The target is a YlxR domain-containing protein from the Terrabacteria group, possibly a single domain of it.

Target sequence: MKAKKVPLRQCIGCMEGKPKKELIRIVRTPDGEIKIDRTGKAAGRGAYLCDCMECLNKAQKKKALNRAFQQDIGDEIYGKLYEELKNNG

Starting nanobody (VHH) binder: QLQLVESGGGLVQPGGSLRLSCEASGFTSNIENTYWYRQAPGKQRELVAFILSSGSTYYADSVKGRFTISRDNAKNTVYLQMNSLRPEDTAIYYCVTAAEVNGKTRAYWGKGTPVTVSS

Backbone model:
């Protein structure tokens, strides 16, 4: 039985392609909530990011989530996203 | 050389106050987004507060109403005013900034300043 490779996804911060398991998924749920989806199974539109503050910071500065979700992303949402990162530098 | 240096930590009684400072040196521009994290013995490091380049601030629920973050661009320094301190605020406090060096964004961490809240 051949092992199946994990699909690559582009981090919206650094723009590098990485195995999906090395990324966190930020999802906009059908009811409009934006949150980290660590399961990969939450319904809704998703964007991928390295689980580190560098990449969230870069995505924030260039408004990558605004483009991915076609809405303004406010400071409270970023605060919750930073809180949920593993914060290993 | 790029450095963040925290200061202002120490031993304080419950209900007391401390003001932490994070001074940046060696950066080619003013630090923009600056974060305070803390790590208590045996616990994961946690976000305390941040201040954005816009001046907008965020506070973790555990510190809202007690802590205030501010920035003095002339001194390239970020402050964390900690009031009404509790024993659960005991931790090493780190300031962190993200900066672009050689085309890459990197997180820079200070060495930390210890805070002990104890009678």
């Amino acid at each position: 039985m051949k092992a199946k490779k994990v699909p690559l996804r582009q981090c919206i911060g650094c723009m590098e392609g990485k195995p999906k398991k090395e990324l966190i998924r930020i999802v906009r749920t059908p009811d409009g909530e934006i949150k980290i989806d660590r399961t990969g199974k939450a319904a809704g539109r998703g964007a991928y990011l390295c689980d580190c503050m560098e990449c969230l910071n870069k995505a924030q500065k260039k408004k990558a989530l605004n483009r991915a979700f076609q809405q303004d992303i406010g400071d409270e949402i970023y605060g919750k996203l930073y809180e949920e990162l593993k914060n290993n530098g | 050389q790029l450095q963040l240096v925290e200061s202002g930590g120490g031993l304080v009684q419950p209900g007391g106050s401390l003001r932490l400072s994070c001074e940046a040196s060696g950066f080619t521009s003013n630090i923009e987004n600056t974060y305070w994290y803390r790590q208590a013995p045996g616990k994961q490091r946690e976000l305390v507060a941040f201040i954005l380049s816009s001046g907008s601030t965020y506070y973790a629920d555990s510190v809202k109403g007690r802590f205030t973050i501010s920035r003095d661009n002339a001194k390239n320094t970020v402050y964390l005013q900690m009031n009404s301190l509790r024993p659960e605020d005991t931790a090493i406090y780190y300031c962190v900034t993200a900066a672009e060096v050689n085309g890459k964004t990197r997180a820079y961490w200070g060495k930390g300043t210890p805070v002990t809240v104890s009678s």

The target site is mostly helical. One stretch runs from Met53 to Lys61 and another from Asp75 to Glu83, with Asn88 and Gly89 in a loop beyond. Numbering is sequential along each chain and follows no antibody scheme.

The structures here are modeled, so read every effect on binding as a prediction rather than a measurement. Each trial edits the current lead, the best binder so far.

## Trial 1

Problem: Binder Tyr58, in CDR2, rests against target Gly79 and Glu83 and hydrogen-bonds to the latter. What does Tyr58Glu do?

Solution: Predicted binding is far weaker, and no reliable pose emerges. The edit probably costs the ring's packing while placing a negative charge beside acidic target Glu83.

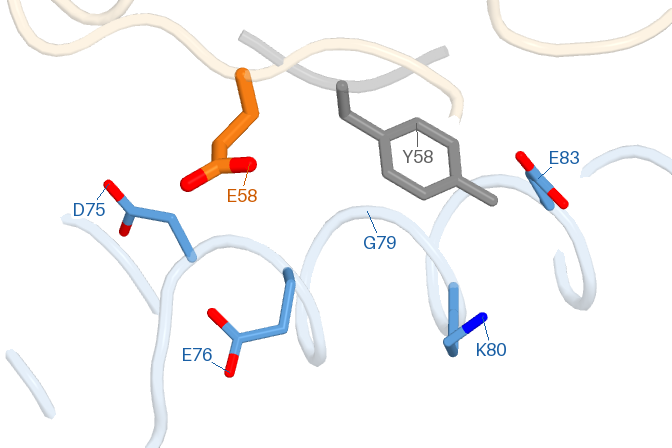
Tyr58Glu near target Gly79 and Glu83, with the old side chain gray, the new one orange and target residues blue. Here and below, any dashes link polar atoms that lie close in one sampled model; only those that persist from model to model count as bonds in the text.

## Trial 2

Problem: Binder Phe50 (CDR2) lies against target Gly79 and Tyr82, while binder Val96 (CDR3) meets target Met53. How does Phe50Asn+Val96Phe fare?

Solution: The pair gives much weaker predicted binding, with no dependable placement. Lost aromatic packing or crowding near target Met53 could be responsible.

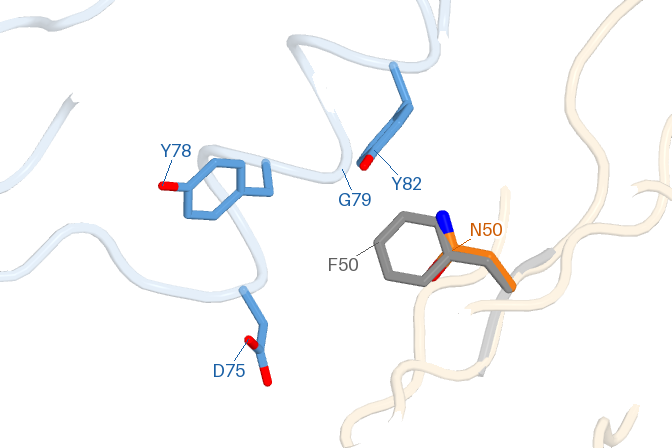
Phe50Asn, overlaid on the earlier pose, near target Gly79 and Tyr82.

## Trial 3

Problem: Binder Ala107 (CDR3) touches target Met53 and Glu54, with a backbone hydrogen bond to the latter. What follows from Ala107Tyr?

Solution: Binding is predicted to be far weaker. The pose is uncertain, but a bulky ring may not fit where the backbone approaches the target so closely.

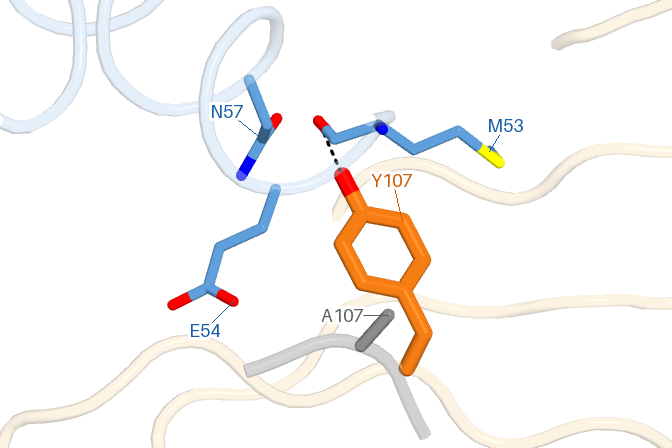
Ala107Tyr beside target Met53, Glu54 and Asn57.

## Trial 4

Problem: In the binder's CDR3, Gly103 grazes target Lys58 and Arg106 grazes target Glu54. What is the effect of Gly103Tyr+Arg106Lys?

Solution: Predicted binding is about the same, so the current lead stays. The tyrosine finds no lasting contact and the lysine remains peripheral, which likely explains the indifference. Elsewhere, binder Arg45 gains a hydrogen bond to the backbone of target Asn88.

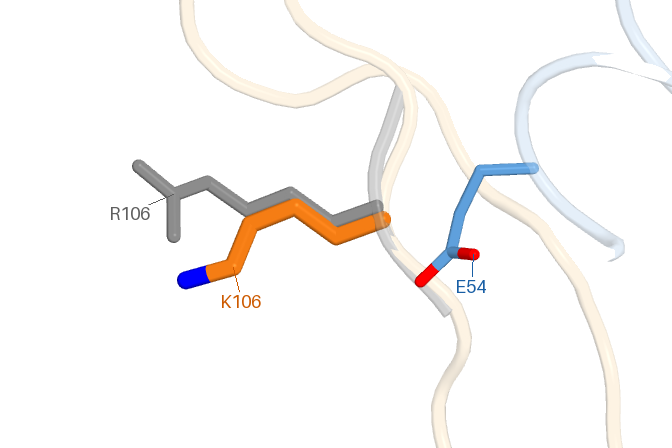
Arg106Lys beside target Glu54.

## Trial 5

Problem: Binder Tyr58 contacts target Gly79 and Glu83, and binder Val96 contacts target Met53. What happens with Tyr58Leu+Val96Ile?

Solution: Much weaker binding is predicted, without a trustworthy pose. Leucine lacks tyrosine's ring and hydroxyl, a plausible cause, although the larger isoleucine may contribute.

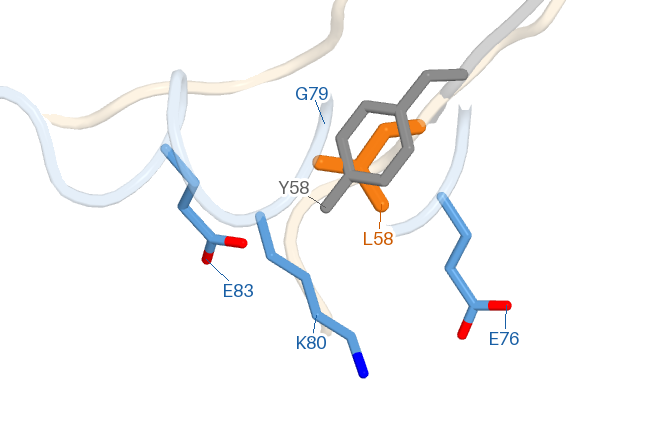
Tyr58Leu near target Gly79 and Glu83.

## Trial 6

Problem: Binder Ala98 (CDR3) sits against target Asn57. How does Ala98Val compare?

Solution: Predicted binding is stronger, and this variant becomes the current lead. Valine keeps the contact with target Asn57 and also reaches target Met53, so its extra methyl groups probably fill spare room.

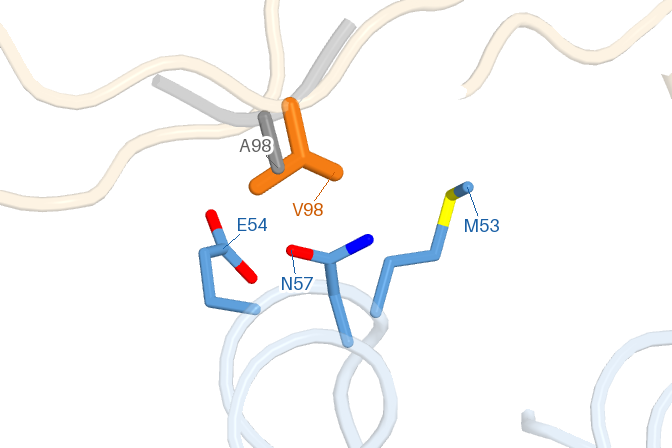
Ala98Val beside target Met53 and Asn57.

## Trial 7

Problem: Binder Asn33 (CDR1) brushes target Asn57 and Gln60, while binder Ala107 holds target Glu54 through packing and a backbone hydrogen bond. What does Asn33Gly+Ala107Pro do?

Solution: It makes predicted binding far weaker and leaves the pose unresolved. Proline restricts the backbone and lacks an amide hydrogen, so it may break that bond. Glycine could also loosen CDR1.

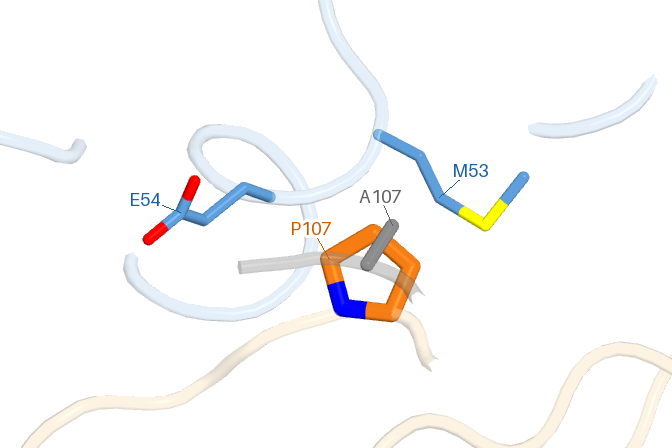
Ala107Pro beside target Met53 and Glu54.

## Trial 8

Problem: Binder Glu32 (CDR1) forms a salt bridge with target Lys61, and its neighbor Asn33 lightly touches target Asn57 and Gln60. What comes of Glu32Asp+Asn33Ala?

Solution: Stronger predicted binding makes this the current lead. Aspartate keeps the bridge and packs against target Lys61, while alanine skims target Asn57. Binder Leu52 gains contact with target Gln60, though binder Leu47, Phe50 and Ser56 give up interactions. The shorter acid may fit the lysine better, but neither edit can be credited alone.

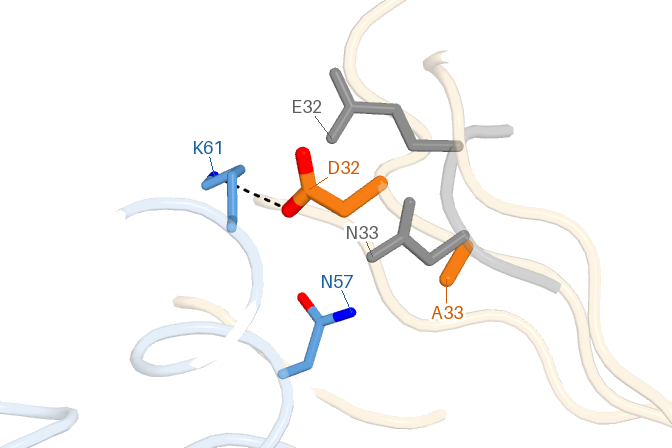
Glu32Asp+Asn33Ala near target Asn57 and Lys61, with the old binder overlaid on the new pose.

## Trial 9

Problem: Binder Thr105 (CDR3) leans on target Glu54 and Lys58. How does Thr105Asp fare?

Solution: Predicted binding is weaker. Aspartate makes only glancing contact with target Glu54, Asn57, Lys58 and Lys61. Despite the nearby lysines, this spot seems to reward packing, and the glutamate may repel the new charge.

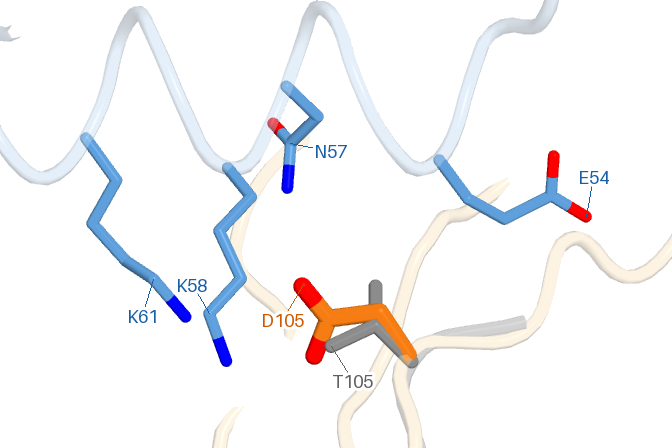
Thr105Asp among target Glu54, Asn57, Lys58 and Lys61.

## Trial 10

Problem: Binder Asp32 pairs with target Lys61, and binder Phe50 rests on target Tyr82. What results from Asp32Gln+Phe50Asn?

Solution: The variant has far weaker predicted binding and no credible pose. Removing both a salt-bridging charge and an aromatic ring is the likely cause, though their shares are unknown.

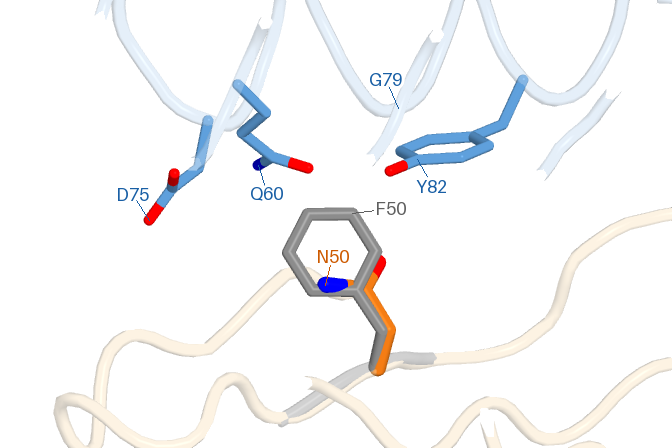
Phe50Asn, overlaid on the earlier pose, near target Gln60, Gly79 and Tyr82.

## Trial 11

Problem: Binder Ala107 lies against target Glu54 and makes a backbone hydrogen bond to it. What does Ala107Leu change?

Solution: Binding is predicted to be weaker. Leucine contacts target Met53 and Glu54, but the hydrogen bond disappears and binder Val96 loses its hold on that methionine. As with tyrosine, added bulk probably pushes the backbone away.

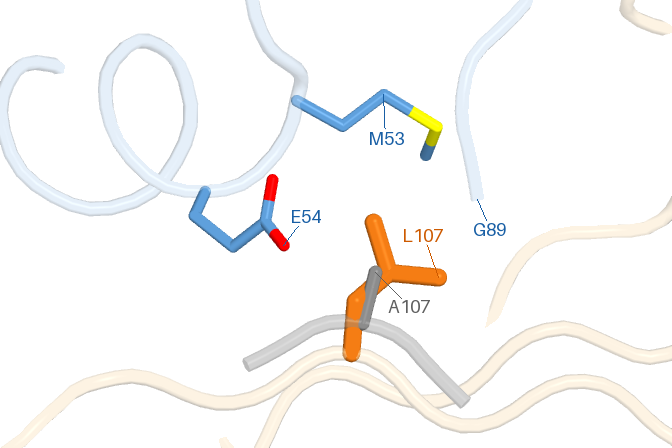
Ala107Leu near target Met53, Glu54 and Gly89.

## Trial 12

Problem: Binder Ser56 (CDR2) just reaches target Asp75, while binder Thr105 presses on target Glu54 and Lys58. How does Ser56Gly+Thr105Leu compare?

Solution: Predicted binding is essentially unchanged, and the pair is not kept. Both new residues preserve the old contacts, suggesting that leucine can supply threonine's packing. Binder Phe50, Tyr58 and Val98 gain packing, while binder Leu52 loses it.

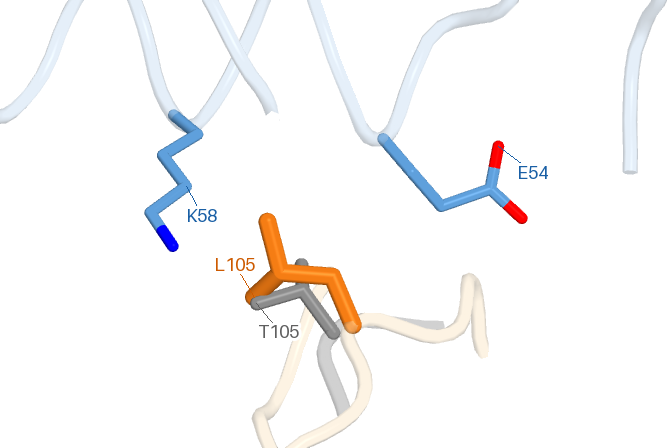
Thr105Leu beside target Glu54 and Lys58.

## Trial 13

Problem: Binder Leu52 (CDR2) sits against target Gln60, and binder Ser56 brushes target Asp75. What happens with Leu52Thr+Ser56Gly?

Solution: Predicted binding is stronger, so both edits enter the current lead. The new residues only graze those same partners, but binder Phe50 now packs against target Gly79, and binder Tyr58 against target Glu83. Smaller neighbors may let these rings settle. However, the same gains appear in trial 12 without benefit, so contacts do not fully explain the result.

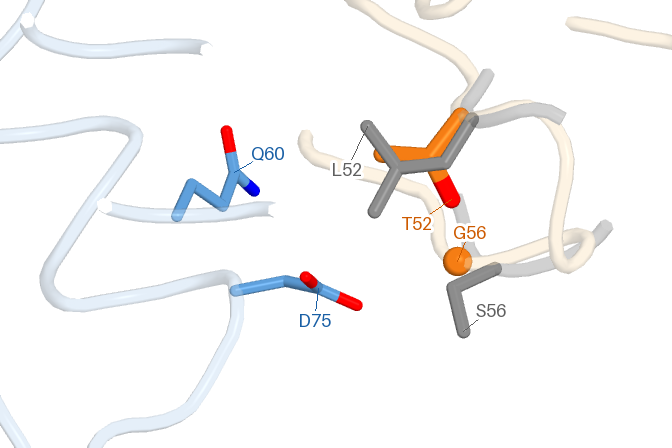
Leu52Thr+Ser56Gly near target Gln60 and Asp75.

## Trial 14

Problem: Binder Tyr35 (CDR1) packs against target Met53 and Tyr82 and hydrogen-bonds to target Asn57 and Tyr82. Binder Tyr58 spans target Glu76, Gly79 and Glu83. What does Tyr35Asp+Tyr58Glu do?

Solution: Far weaker binding is predicted, and the binder cannot be placed reliably. Trading both rings for acids probably strips away packing and adds repulsion from the target's glutamates.

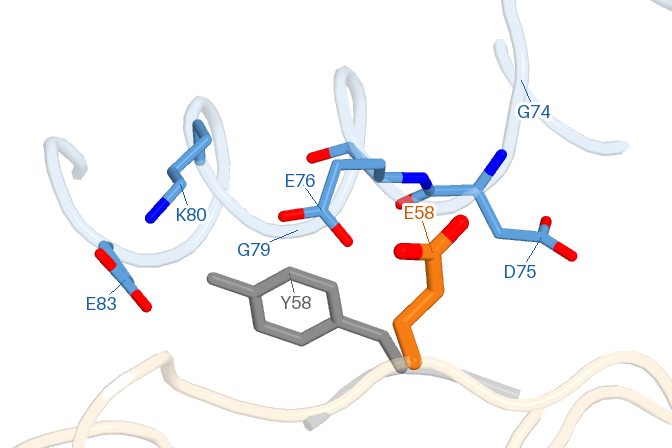
Tyr58Glu, overlaid on the earlier pose, near target Glu76, Gly79 and Glu83.

## Trial 15

Problem: Binder Phe50 covers target Asp75, Gly79 and Tyr82, and binder Thr105 meets target Glu54 and Lys58. What follows from Phe50Gln+Thr105Asn?

Solution: Predicted binding comes out much weaker. Glutamine still touches target Tyr82 and hydrogen-bonds to target Gln60, but covers less of the helix, while asparagine makes only faint contacts. Binder Tyr58 and Trp109 also lose some packing. The new bond apparently cannot repay these losses.

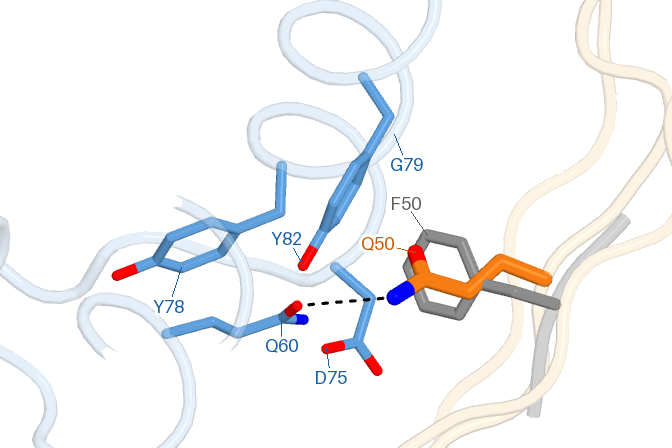
Phe50Gln near target Gln60, Gly79 and Tyr82.

## Trial 16

Problem: Binder Tyr35 engages target Met53, Asn57 and Tyr82, while binder Phe50 engages target Asp75, Gly79 and Tyr82. How does Tyr35Asn+Phe50His fare?

Solution: Together they leave predicted binding far weaker. Asparagine scarcely reaches target Met53 and Tyr82, and the tyrosine's hydrogen bonds vanish. Histidine bonds to target Gln60 but packs only against target Tyr82. Binder Asp61 also loses a salt bridge to target Lys80. Smaller polar side chains likely cover this patch poorly.

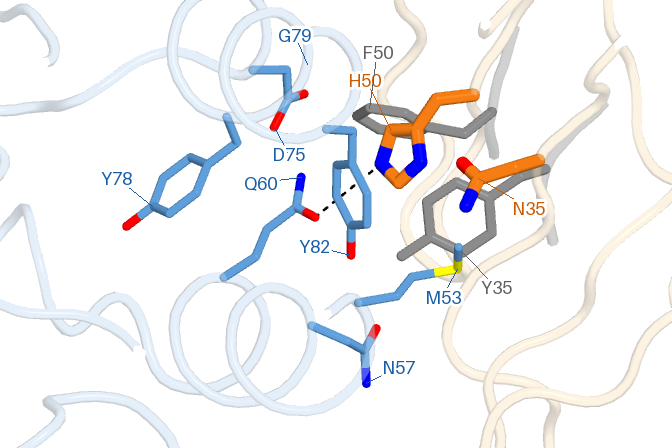
Tyr35Asn+Phe50His near target Met53, Asn57, Gln60 and Tyr82.

## Trial 17

Problem: Binder Phe50 lies across target Asp75, Gly79 and Tyr82. Binder Tyr58 lies across target Glu76, Gly79 and Glu83, hydrogen-bonding to the last. What is the effect of Phe50Leu+Tyr58Phe?

Solution: Predicted binding is weaker, so the current lead stands. Leucine retains only target Tyr82. Phenylalanine keeps tyrosine's packing and adds target Lys80, but cannot make the hydrogen bond. Binder Tyr35 also loses its bond to target Asn57. Hydrophobicity alone seems insufficient, though the two edits' effects cannot be separated.

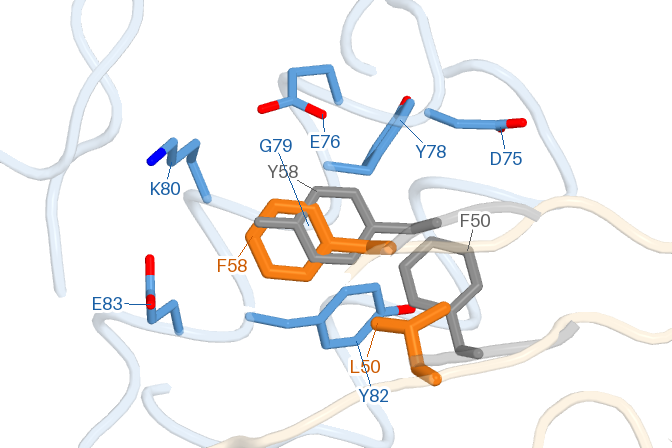
Phe50Leu+Tyr58Phe near target Gly79, Lys80, Tyr82 and Glu83.

## What the predictions favor

The best design comes from trial 13 and carries Glu32Asp+Asn33Ala+Leu52Thr+Ser56Gly+Ala98Val. Its predicted binding is far stronger than the starting design's, and its interface is modeled with confidence.

Final sequence: QLQLVESGGGLVQPGGSLRLSCEASGFTSNIDATYWYRQAPGKQRELVAFITSSGGTYYADSVKGRFTISRDNAKNTVYLQMNSLRPEDTAIYYCVTVAEVNGKTRAYWGKGTPVTVSS

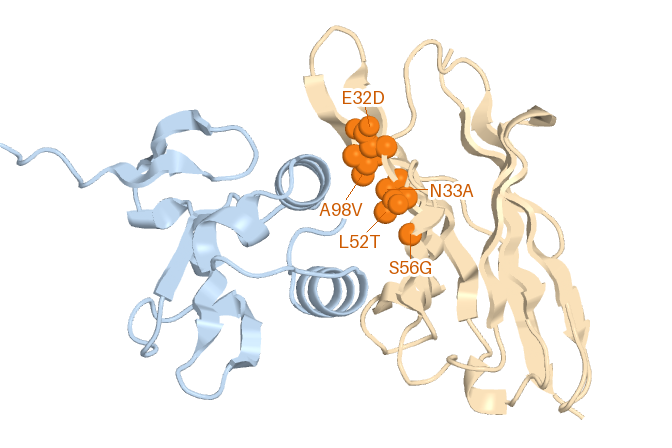
The final complex, with the target pale blue, the binder pale orange and side chains that differ from the start as orange spheres.

The predictions favor an aromatic core on the binder: Tyr35 against target Met53 and Tyr82, Phe50 over target Gly79 and Tyr82, and Tyr58 along target Glu76, Gly79 and Glu83. The target's glycine has no side chain, which probably lets rings lie close, while the binder's tyrosines add hydrogen bonds. Only Tyr58 is edited alone, so the case for the other two rests on paired edits.

Around this core, the favored binder has an acid at 32 facing target Lys61, valine at 98 against target Asn57, and an uncharged side chain at 105 that packs against target Glu54 and Lys58. Alanine at 107 preserves the backbone hydrogen bond to target Glu54, and small residues suit binder positions 33, 52 and 56 in the combinations tried. The modeled framework adds salt bridges, from binder Asp61 to target Lys80 and from binder Lys64 to target Glu76, though no edit tests them.

On the binder, the predictions argue against acids at 58 or 105, bulk or probably proline at 107, and exchanging the core rings for smaller polar groups, even when that gains a hydrogen bond.